The target was a PAS domain-containing protein from Azospirillaceae.

Target sequence: MRLLHDYWDILRGDRAFPNSSEIEVVDLPVSPGGVMLVDVAPNQMAFTLHWVGTDYVLWLRRDSTGLQLEDLPPSPNTVPFAQMLRRSADNGLPQTRSLPAVPSMTIPAAELVVLPLGGLDGKVARLLVGCAFDRKRRGLQVVG

Starting minibinder sequence: SEKRRLLEEHSEKFASEIADAFEDYVDLVRKDGPEDAEEEIEDVANFFTRQFNYYVGMQGKKYS

All structures and binding outcomes described here were computed, not measured experimentally.

The first candidate carried L28I, in helix 1 of the binder, and was expected to be a far stronger binder than the starting design. Leucine had rested against target L58 and T106; isoleucine kept T106 and exchanged L58 for R61. Both side chains are hydrophobic and equal in size, so the gain probably arose from isoleucine's β-branched shape. This candidate became the current lead.

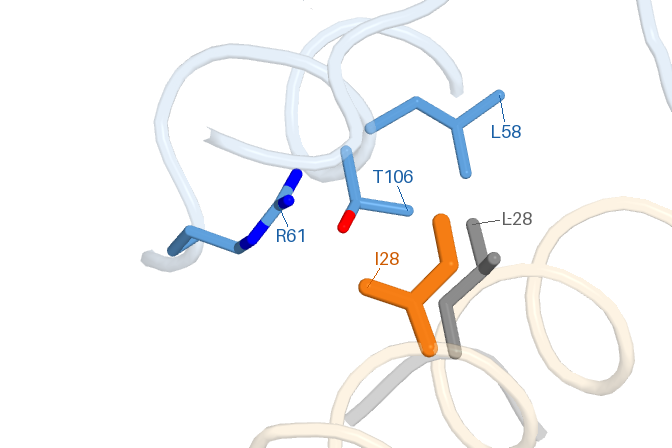
L28I beside target L58, R61 and T106, with the old side chain gray, the new one orange and target residues blue. Dashes in these pictures mark polar contacts in a single prediction; the text counts only contacts that most of the models share.

With Y55P, in helix 2, the modelled interface deteriorated sharply, and the change was dropped. The tyrosine had lain against target V26 and P32, whereas the variant could not be placed reliably. Proline removes the aromatic ring and lacks the amide hydrogen that a helix needs, so both packing and helical shape may have suffered.

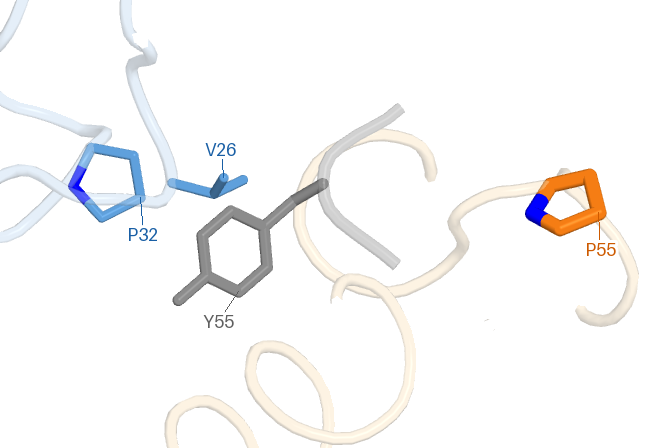
Y55P overlaid on the earlier design's pose, with target V26 and P32.

E17L, in helix 1, was predicted to be very harmful and was not kept. The glutamate had formed a hydrogen bond with target S31, and no dependable binding arrangement emerged with leucine. A hydrocarbon side chain cannot accept that bond, which suggested that this position needed a polar group.

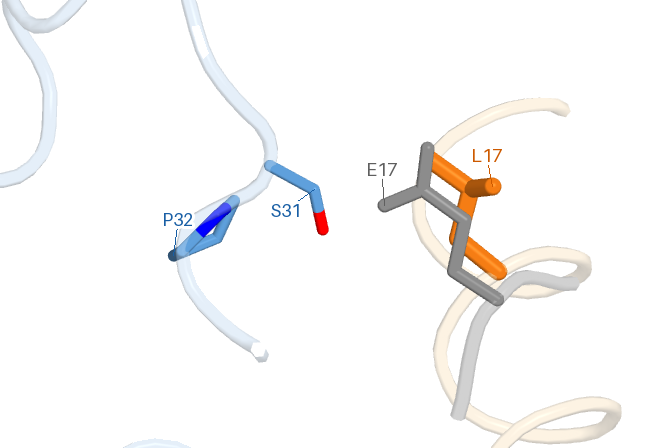
E17L superimposed on the earlier pose, near target S31 and P32.

The Y25F candidate was expected to be a much weaker binder than the current lead. This helix 1 tyrosine had packed against target V57 and R61, while the variant's placement was uncertain. Phenylalanine lacks only the hydroxyl, pointing to a polar role that the lead's packing contacts did not explain. Tyrosine was retained.

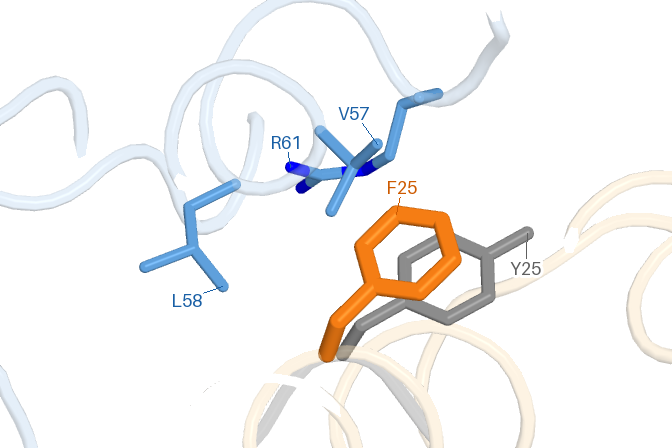
Y25F laid onto the earlier pose, with target V57, L58 and R61.

F47L and K62M were made together in helix 2, and the modelled interface deteriorated severely. Binder F47 had covered target T54, V57 and D63, and binder K62 had formed a salt bridge with target D27. The variant gave no trustworthy complex. Loss of the ring, the charge or both could have been responsible, and neither change was kept.

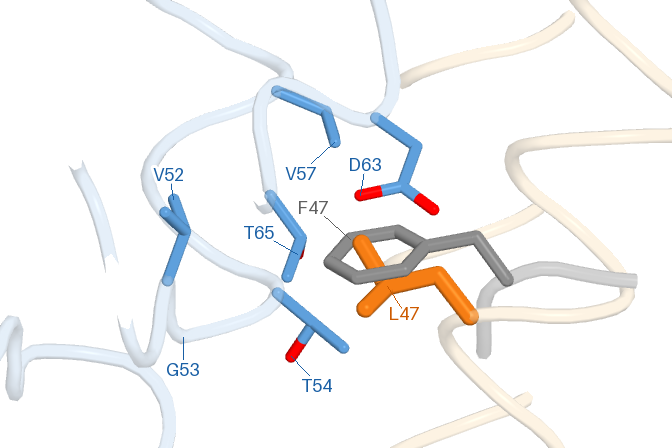
F47L among target residues including T54, V57 and D63.

A21V, in helix 1, was predicted to be helpful and entered the current lead. Alanine had only grazed target D55, L58 and R135, whereas valine packed against D55 and L58, its extra methyl groups plausibly filling spare room. Hydrogen bonds also appeared nearby, from the backbone of binder D20 to target R135 and from binder Y25 to the backbone of target R61.

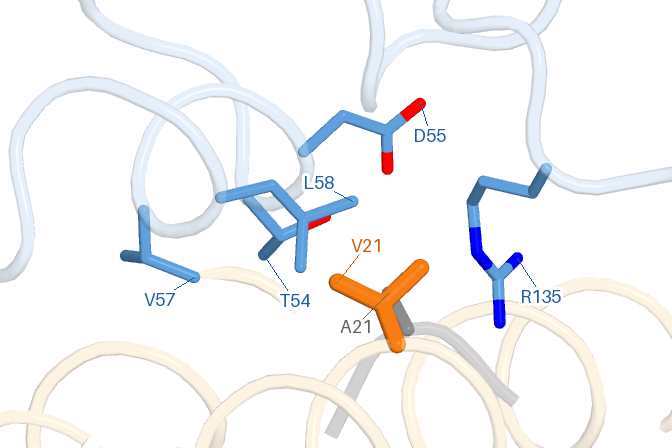
A21V with target residues including D55, L58 and R135.

F47K gave what was expected to be a weaker binder, leaving the current lead in place. Lysine kept contact with target D63, adding a salt bridge to it and hydrogen bonds to target T65 and the V52 backbone. Binder Q51 also gained a hydrogen bond to the backbone of target T54. These polar gains apparently did not repay the loss of the ring's packing against target T54 and V57.

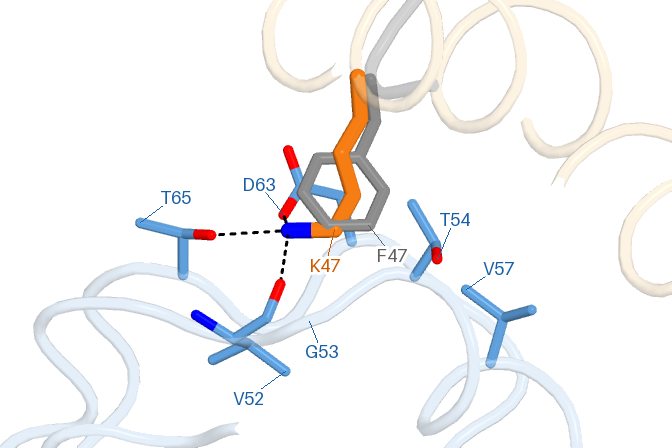
F47K with target V52, T54, V57, D63 and T65.

The helix 1 change V29E was predicted to be highly harmful and was discarded. Valine had made only glancing contact with target R61, and the variant had no reliably modelled position. Although glutamate can pair with arginine, proximity evidently did not suffice; the contacts left the size of the loss unexplained.

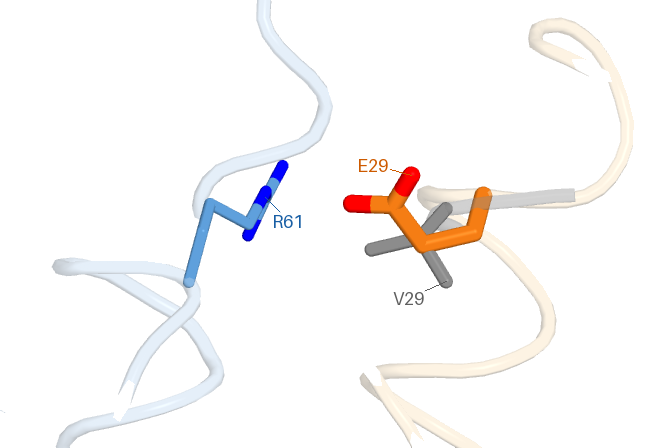
V29E overlaid on the earlier pose, beside target R61.

When I18F and D24Q were combined in helix 1, the modelled interface deteriorated, and the pair was set aside. Phenylalanine met target T54 as isoleucine had, but glutamine traded the aspartate's salt bridge with target R135 for packing against L58. Binder D20 and Y25 lost their hydrogen bonds, although binder Q51 gained contacts with target G53 and the T54 backbone. The missing charge was a plausible cause, but could not be separated from the added bulk at position 18.

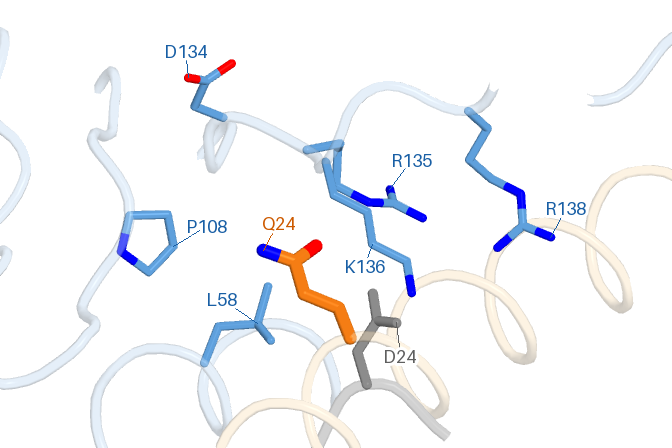
D24Q with target residues including L58, R135 and R138.

R50K, in helix 2, was predicted to be harmless but offered no advantage, so arginine stayed. Either residue formed a salt bridge with target D63, suggesting that positive charge mattered more than the group carrying it.

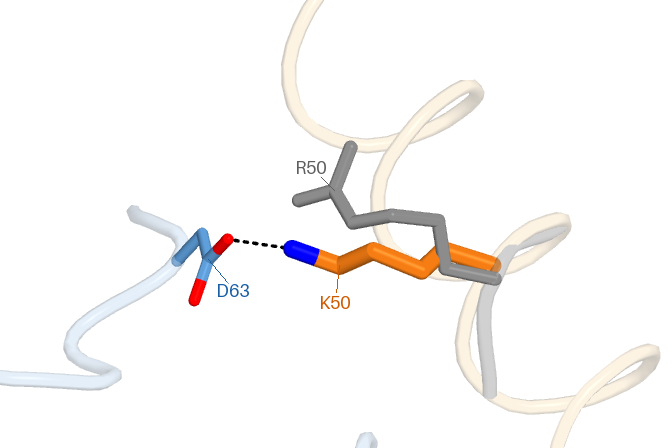
R50K beside target D63.

Q59F left the modelled interface essentially unchanged and was not adopted. At this position late in helix 2, both glutamine and phenylalanine merely brushed target V26, so the ring seemed to add little useful packing.

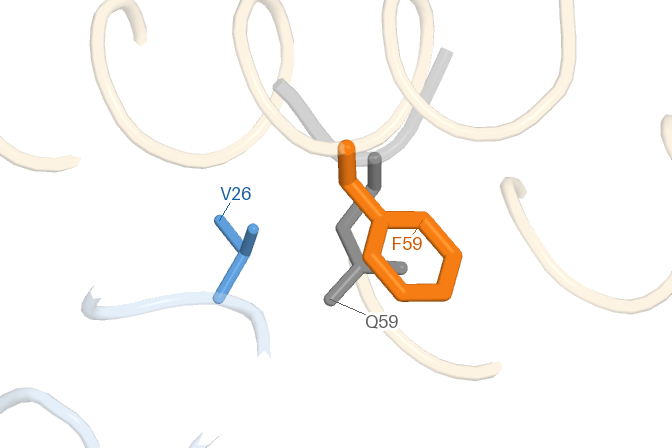
Q59F beside target V26.

The candidate combining F47D and F48I was expected to be a far weaker binder and was rejected. Both helix 2 rings had packed against target T54 and V57, with F47 also reaching target D63, and the variant could not be positioned with confidence. Reduced hydrophobic cover and repulsion between the new aspartate and target D63 were possible causes, though neither change was tested alone.

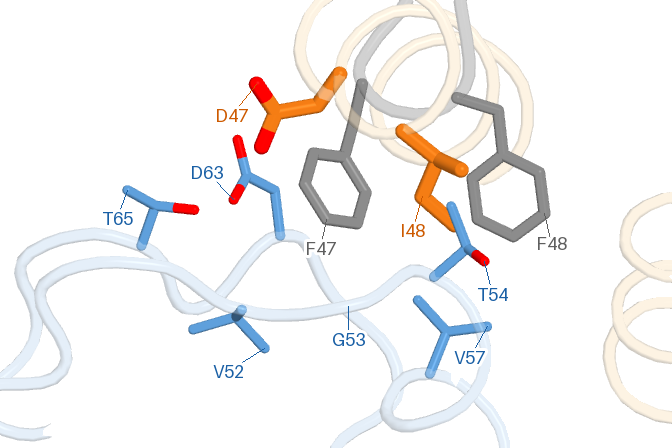
F47D and F48I laid onto the earlier pose, near target T54, V57 and D63.

D24L made the modelled interface deteriorate greatly, and aspartate was retained. Leucine could not reproduce the salt bridge to target R135, and no credible bound arrangement was found. Together with the candidate containing D24Q, this suggested that the arginine called for an acidic partner on helix 1.

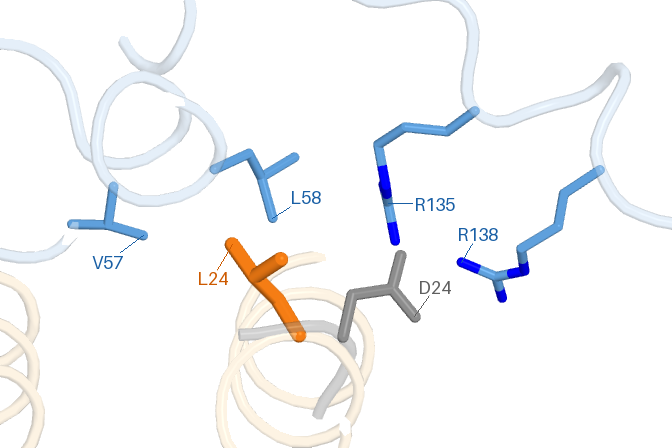
D24L superimposed on the earlier pose, with target V57, L58, R135 and R138.

E40M and Y54Q, both in helix 2, were jointly predicted to be helpful and passed into the current lead. Methionine, like glutamate, scarcely reached target R61, while glutamine gave up most of the tyrosine's contact with target W51. Binder M58 now packed against that tryptophan, and binder Q51 gained packing with target G53 and a hydrogen bond to the T54 backbone. Removing the ring may have let its neighbours settle closer, but neither change could be credited individually.

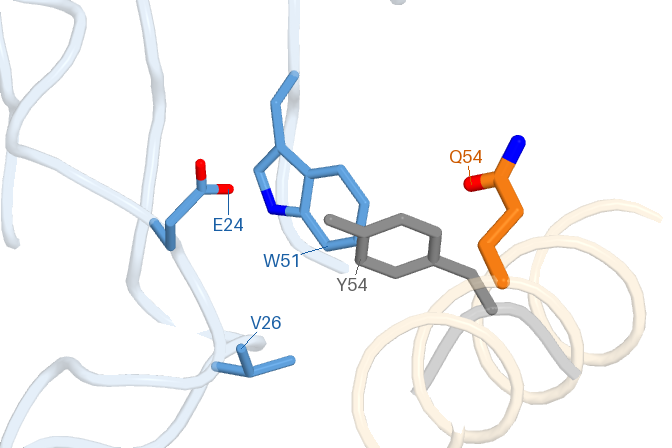
Y54Q with target E24, V26 and W51.

With Q59L, the modelled interface improved, and this candidate became the current lead. Glutamine had by now come to pack against target V26, and leucine did likewise, so the contacts alone did not explain the gain. An aliphatic side chain may have matched the valine better than an amide or a rigid ring, although phenylalanine had been tried in an earlier lead.

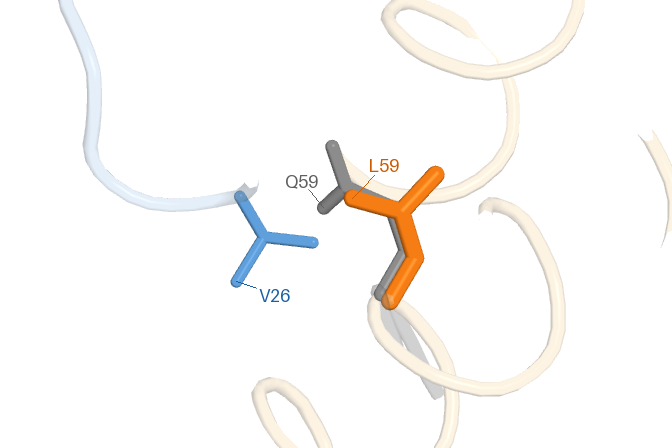
Q59L beside target V26.

The F48M candidate was expected to bind about as well as the current lead, which kept its phenylalanine. Methionine preserved packing against target T54 but not V57, implying that a flexible hydrophobic side chain could serve at this helix 2 position.

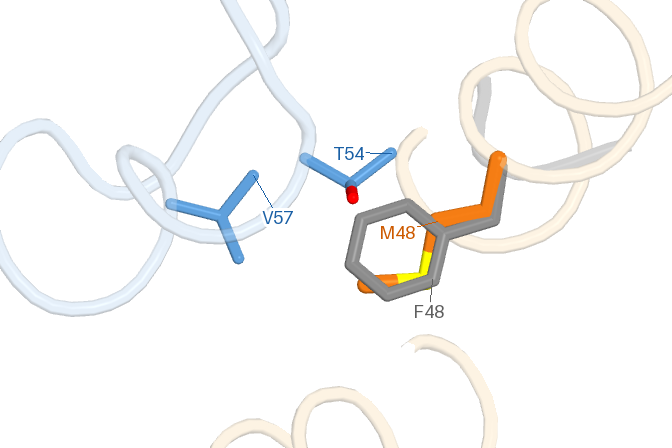
F48M with target T54 and V57.

The best design overall combined A21V, L28I, E40M, Y54Q and Q59L. Its interface was modelled with confidence, and it was expected to be a far stronger binder than the starting design.

Final sequence: SEKRRLLEEHSEKFASEIADVFEDYVDIVRKDGPEDAEEMIEDVANFFTRQFNQYVGMLGKKYS

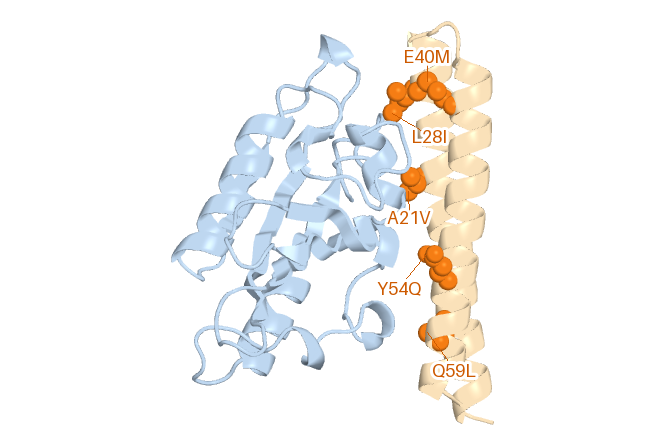
The final complex, with the target pale blue, the binder pale orange and side chains that differ from the start as orange spheres.

The predictions favored hydrophobic packing bordered by matched polar groups. On binder helix 1, this meant β-branched V21 against target D55 and L58, β-branched I28 against target T106, and Y25, with its hydroxyl, at target V57 and R61. They also favored a hydrogen-bond acceptor at position 17 for target S31 and an acid at position 24 for target R135.

On helix 2, they favored aromatic F47 and a large hydrophobic residue at position 48 over target T54 and V57, with Y55 and aliphatic L59 against target V26. Either arginine or lysine at position 50 suited target D63, and M40 and Q54 were supported only as a pair. Binder Q51 bonded to the target backbone and binder K62 paired with target D27, though neither was varied alone. The predictions argued against proline at binder position 55, charge at 47, glutamate at 29, and leucine in place of the acids at 17 and 24.